Sequence variation in a minibinder against a TIGR01244 family phosphatase

The starting design was a 70-residue minibinder that laid two helices and their connecting loop against a TIGR01244 family phosphatase from Rhodobacterales.

Target sequence: MRRLSDDFAVSPQITVEDLPAIWEAGYRTLICNRPDGEETGQTDVAKIESAARDMGFTFFGIPAVSGRAAMPHAIQTRKALENAPKPVFAYCRTGTRCTVIWSLMMLGEMEDADILASAAAAGYDMSALIHVD

Starting design: QFFLQTPKDRKLYYRLRRKYRKVYLNALKIAIENEGAKPLSKEEKEKLFEEFFNFIISRYEPKEKAKLAQ

The predicted pose of the binder on its target:
Amino acid sequence: MRRLSDDFAVSPQITVEDLPAIWEAGYRTLICNRPDGEETGQTDVAKIESAARDMGFTFFGIPAVSGRAAMPHAIQTRKALENAPKPVFAYCRTGTRCTVIWSLMMLGEMEDADILASAAAAGYDMSALIHVD
Amino acid sequence: QFFLQTPKDRKLYYRLRRKYRKVYLNALKIAIENEGAKPLSKEEKEKLFEEFFNFIISRYEPKEKAKLAQ
């Protein structure tokens, strides 16, 4: 789990068995940014969604299946989260797509330098996305 | 037609548009190279950029400036 803010964390791929620990850490909303079938043995989103909802998570499937994954998904995520319980846990293959989406979602809300610093603290380099020069 | 009425506001608008087009293109490059996303057509790229930029600019501006742009 890699916290980007008090309200938002990102992660590589999870399994159903990870959900109790995520819940115990205080997360209440899950976002899947990973399309099914990217890797052999990848847990299907339907299995994660079903288990998450049974535990009481709010769940959004926002798979990044095209080159437009960052921007339409940033808009879609912002709208989905308007009434969703915080904090939010998002996952994809490595956490990178989730971090790009979060960074784009925070444009105009946080200073660019603060976005970069928060991503870097979580282990993600967004300097190719956002220039601060 | 245009929401911007002064030369300073137009200069700021086009500066932000240029900045966020670079961010948008960087995001597409990252998605293609690192996450295996399919490239978009030229028309899809332009449509998505306009939607993205309008979303950002409406939230980036102070309330006073947003009122003046109405």

All structures and effects on binding were computed rather than measured.

On the binder's first helix, K19 and E35 formed salt bridges with target D112 and R97, respectively. Between them, Y20 rested on target L107 and Y24 on target M71, while V23, N26 and I30 covered the target loop bearing A128 and L129. The second helix, from L48 to Y60, ran across target M71, I75 and L107 to G108 and E109. Each design introduced binder mutations into the best sequence so far, termed the parent.

(1) In a word, the prediction for R59D with Y60S was worse. In the parent, R59 formed a salt bridge with target E109, and Y60 lay against target G108. The variant could not be placed reliably. Aspartate may have repelled E109, and serine offered little surface in place of a ring, but the two effects could not be separated. The parent was retained.

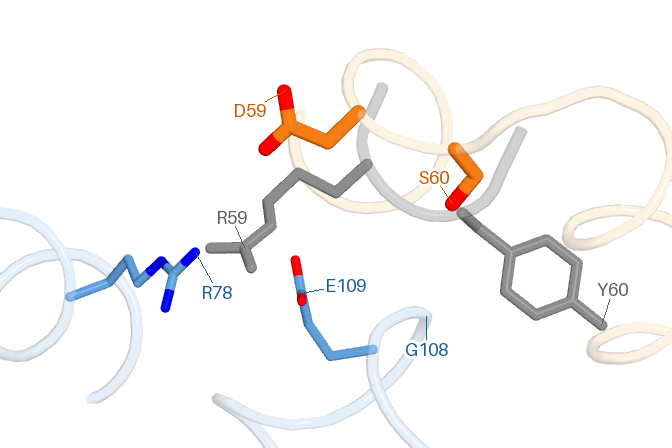
R59D and Y60S overlaid on the parent's pose near target R78, G108 and E109, with old side chains gray, new ones orange and target residues blue. In every panel, a dashed line is a polar contact in that particular model; the text counts only contacts that most of the models share.

(2) The E35T and E51I mutations were together about neutral with respect to predicted affinity. T35 gave up the salt bridge with target R97 and met target G67 instead. I51 only grazed target I75, where glutamate had packed, and binder L48 lost target P72. The salt bridge therefore appeared dispensable, although compensation between the mutations remained possible. Neither was carried forward.

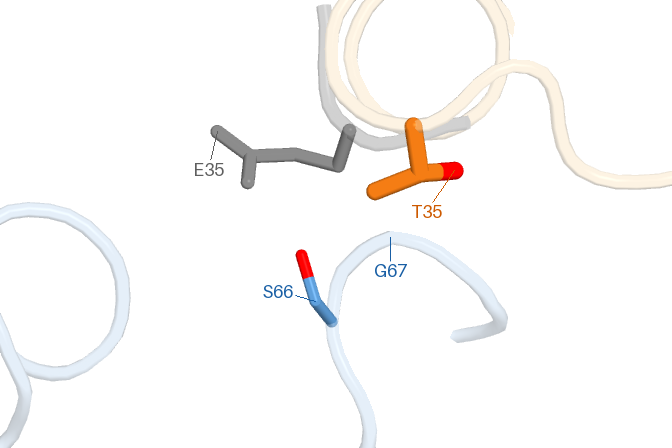
E35T near target S66 and G67, with the parent overlaid on the variant's pose.

(3) With L48G, affinity for the target was expected to decrease. L48, on the second helix, had contacted target R68, M71 and P72, whereas the glycine design found no dependable binding position. Glycine removes the nonpolar side chain and tends to destabilize helices, and either effect could have contributed. Leucine was kept.

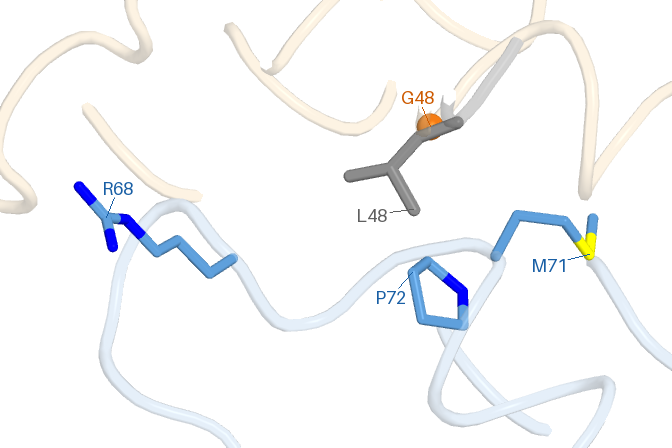
L48G beside target R68, M71 and P72.

(4) The net result of E35W was greatly improved predicted binding. At the end of the first helix, tryptophan exchanged the salt bridge for packing against target A70, R97 and V100. Binder A27 also gained target L104, while binder L40 and L48 lost target R68. The broad indole ring probably suited this patch because it could cover both the nonpolar residues and the long arginine side chain. This design became the parent.

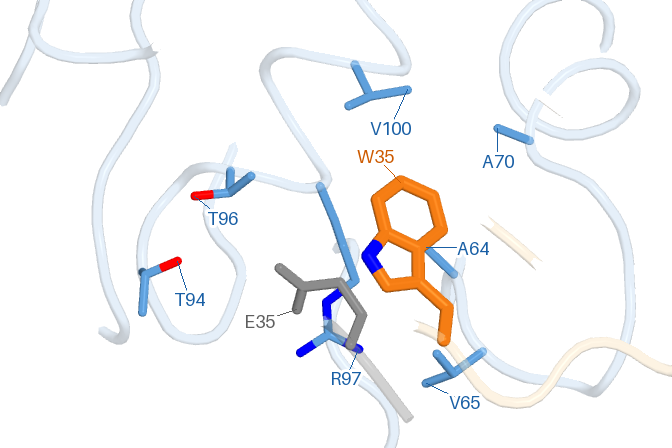
E35W among target residues including A70, R97 and V100.

(5) The computed outcome of R59W could be summed up as worse. In this parent, R59 paired with target E109 and donated a hydrogen bond to the backbone of target M105, despite lying near the positive target R78. Tryptophan leaned on R78 but made neither polar interaction. Relieving the charge repulsion apparently did not repay those losses, and the mutation was dropped.

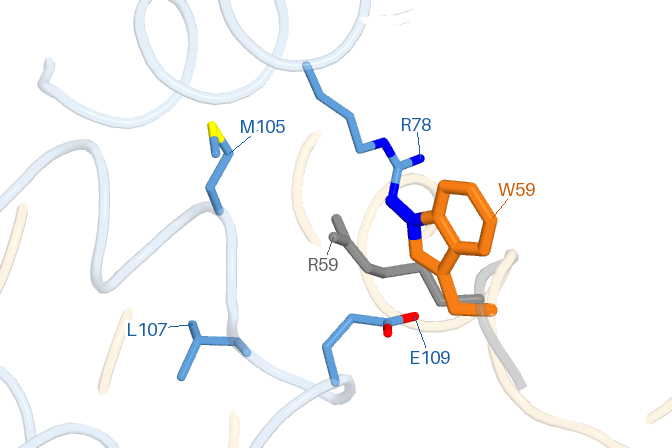
R59W near target R78, M105, L107 and E109.

(6) The W35D mutation sharply reduced predicted affinity. The parent's ring had covered target A70, R97 and V100, but no trustworthy arrangement emerged with aspartate. Although opposite in charge to R97, this short side chain presumably could not replace the buried nonpolar surface. W35 was retained.

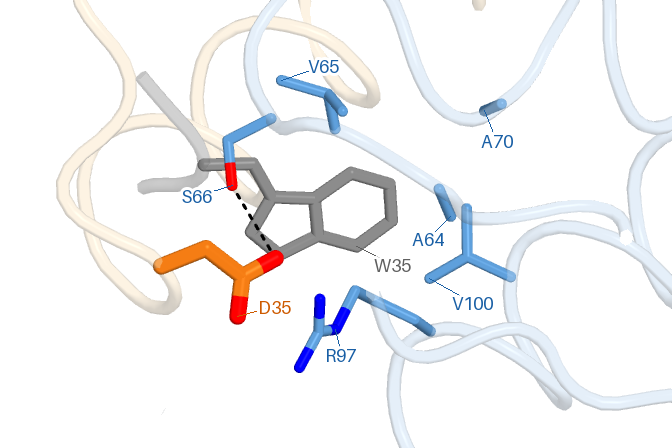
W35D with nearby target residues including A70, R97 and V100.

(7) In the case of F55V, affinity was predicted to fall. F55, on the second helix, had spanned target I75, R78 and M105, of which valine reached only R78. Binder A37 regained target S66, and binder L40 and L48 regained target R68, but these contacts seemed insufficient to offset the shorter reach. The parent stood.

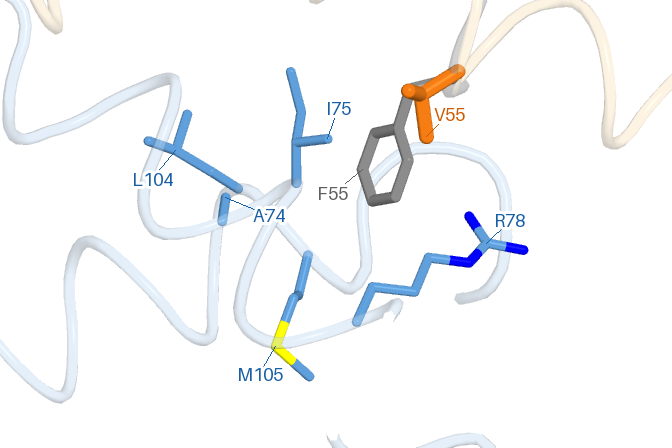
F55V facing target A74, I75, R78, L104 and M105.

(8) Taken together, I30Q and R59E gave much poorer modelled binding. I30 had rested on target A128 and L129, and R59 had paired with target E109; the variant's placement was too uncertain to assign contacts. A polar amide at the nonpolar patch and an acid beside E109 were both plausible liabilities, though neither was tested alone. Both were discarded.

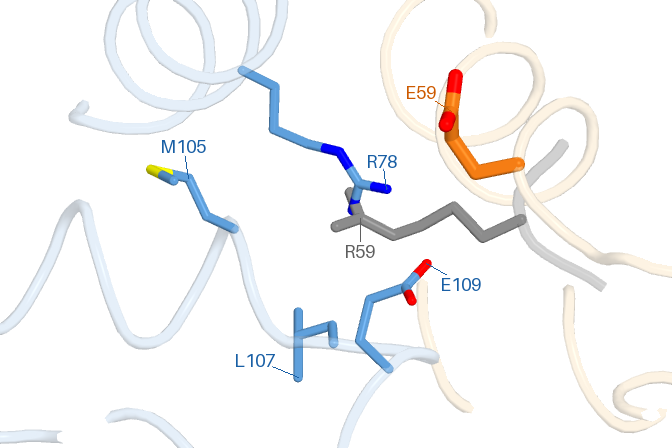
R59E near target R78, M105, L107 and E109.

(9) For I56S with R59K, the prediction was, in short, worse. I56, on the second helix, had packed against target L107, whereas serine merely brushed target R78. K59 kept the salt bridge with target E109, lay against R78 and hydrogen-bonded to the L107 backbone. Binder Y20 and V23 made new contacts with L107, as did binder F55 with target K79, but the lost isoleucine packing may have outweighed them. The pair was not adopted.

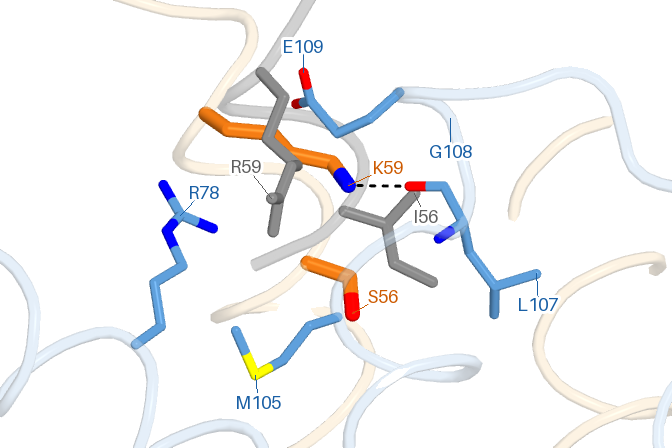
I56S and R59K beside target R78, M105, L107, G108 and E109.

(10) The R59K mutation alone enhanced predicted affinity. Like arginine, lysine sat near target R78, paired with target E109 and bonded to the backbone of target M105. It added a hydrogen bond to the backbone of target L107 and contact with target G108, suggesting that its compact charged tip fitted this loop better. The result also implicated I56S in the preceding decline. This design became the parent.

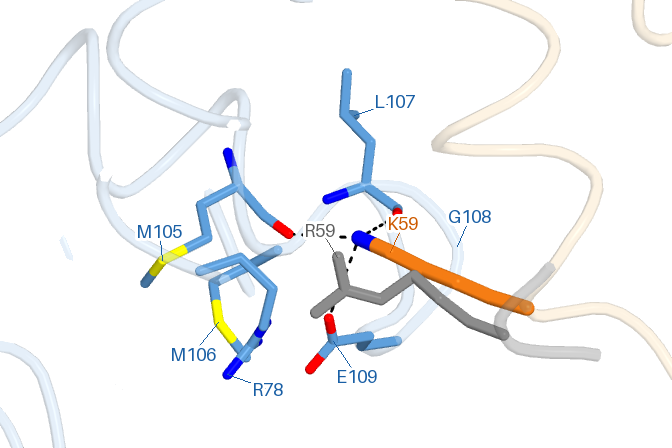
R59K beside target R78 and the segment from M105 to E109.

(11) With W35Y, affinity was expected to drop steeply. Tryptophan had contacted target A64, A70, R97 and V100 in this parent, but tyrosine met only target G67, and binder A27 lost target L104. An aromatic ring was apparently not enough, and the size and shape of the indole seemed to matter. Tryptophan stayed.

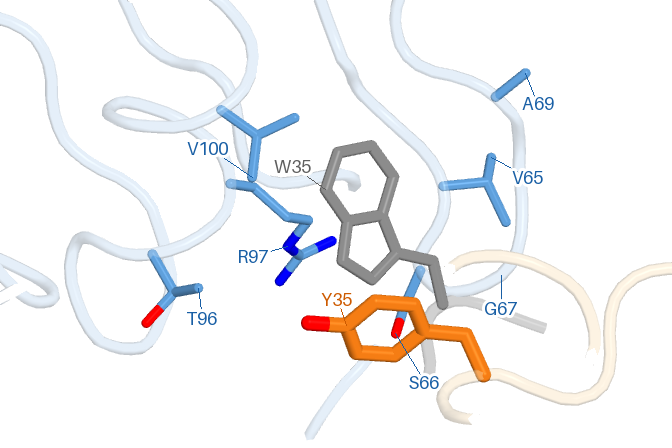
W35Y among target residues including G67, R97 and V100.

(12) The overall effect of D9L with Y24F was improved predicted binding. Both lay on the first helix. Position 9 had no persistent target contact before or after, and F24 rested on target M71 as tyrosine had. Binder K63 gained a hydrogen bond to the backbone of target G108. Removing a hydroxyl beside methionine, or adding helix-favoring leucine, might have helped, but the contacts did not settle the cause. Both mutations passed into the new parent.

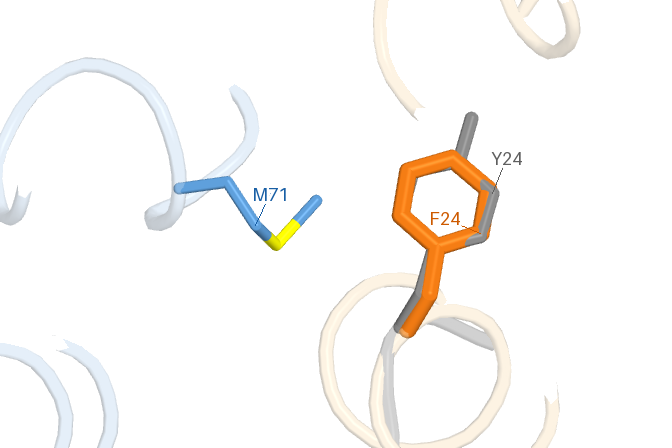
Y24F beside target M71.

(13) Put briefly, the prediction for Y20H was far worse. Y20, on the first helix, had lain against target L107. Histidine made no lasting target contact, and the binder adopted a different pose. The larger, less polar tyrosine ring may therefore have helped to hold the helix in place. The parent was unchanged.

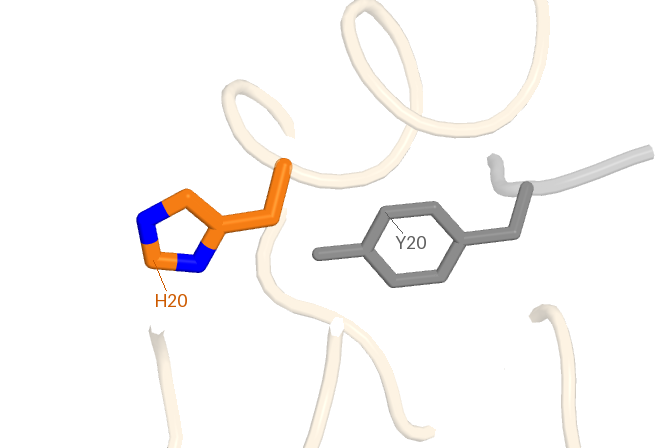
Y20H, with the parent overlaid on the variant's pose and no target residue near enough to draw.

(14) The K19R and Y60R mutations together reduced predicted affinity. R19 preserved the salt bridge with target D112, but R60 only skimmed target G108, where tyrosine had packed. Neighboring binder K59 lost its packing on target G108 and E109, along with its salt bridge. New hydrogen bonds from binder G36 and K63 to the backbones of target G67 and E109 did not appear to compensate. This suggested disruption around position 60, although Y60R was not isolated. Neither mutation was kept.

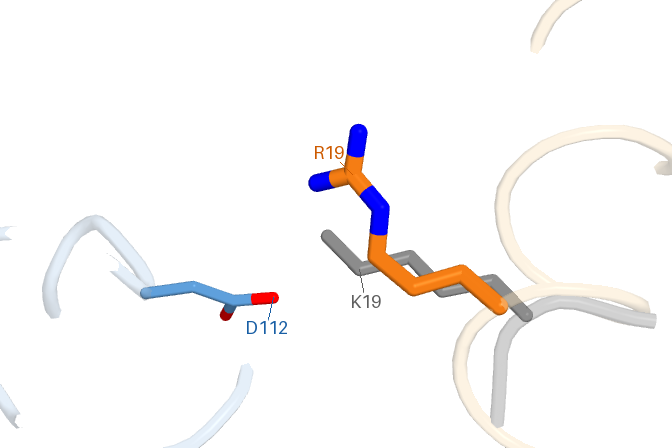
K19R beside target D112.

(15) When K19A was combined with F24M, affinity was predicted to decrease greatly. K19 had paired with target D112 and F24 had covered target M71, but the variant could not be positioned with any certainty. Alanine cannot form a salt bridge, and flexible methionine lacks a flat ring, so either mutation or both could have been responsible. The parent was retained.

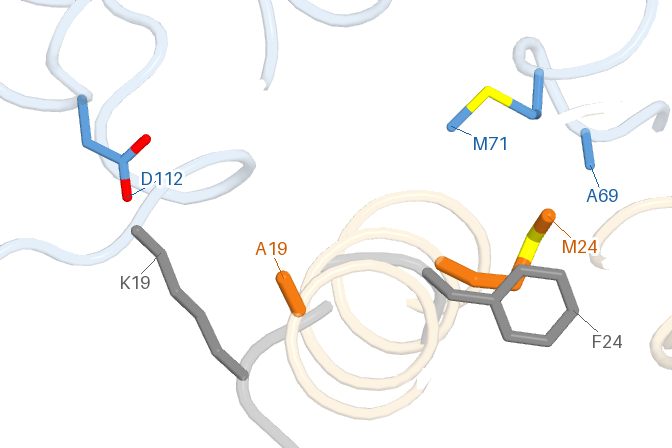
K19A and F24M with target A69, M71 and D112.

(16) On balance, I56V left modelled binding essentially unaffected. Valine maintained the contact that isoleucine had made with target L107. Set beside the serine in design 9, this suggested that nonpolar character mattered more here than one additional carbon. The mutation was not carried forward.

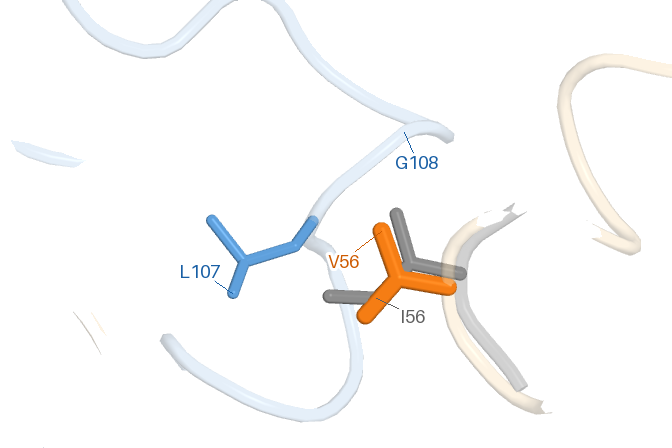
I56V beside target L107 and G108.

The best sequence overall was design 12, which carried D9L, Y24F, E35W and R59K. It ranked far above the starting design, and its interface was predicted with confidence.

Final design: QFFLQTPKLRKLYYRLRRKYRKVFLNALKIAIENWGAKPLSKEEKEKLFEEFFNFIISKYEPKEKAKLAQ

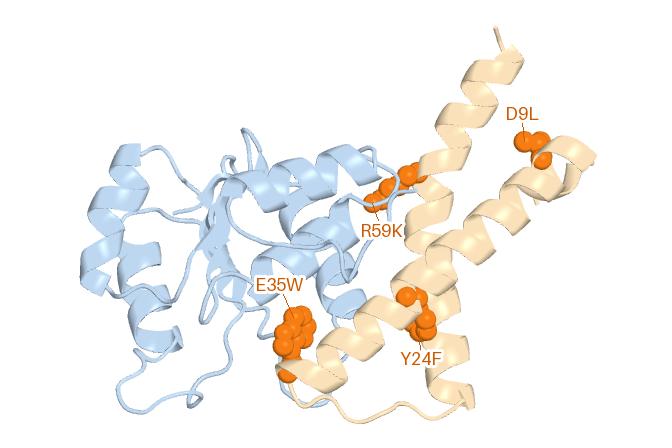
The final complex, with the target pale blue, the binder pale orange and the side chains changed by D9L, Y24F, E35W and R59K as orange spheres.

Against this target, the predictions favored a largely nonpolar binder face with positive charges at one end. Position 35 was best served by tryptophan over target A70, R97 and V100, and position 59 by lysine, which engaged target E109 and the nearby backbone. Between them, the results supported leucine at 48 against target M71 and P72, phenylalanine at 55 across target I75, R78 and M105, and tyrosine at 20 with isoleucine or valine at 56 against target L107.

Support for binder K19, F24, I30 and Y60 was less direct because they were changed only in pairs, while binder V23, N26 and F52 contacted the target but were never varied. The predictions disfavored shrinking the nonpolar side chains at 48 and 55, histidine at 20, an acid or tyrosine in place of W35 and tryptophan at 59. On the evidence of paired mutations, they also weighed against serine at 56 and a negative charge at 59.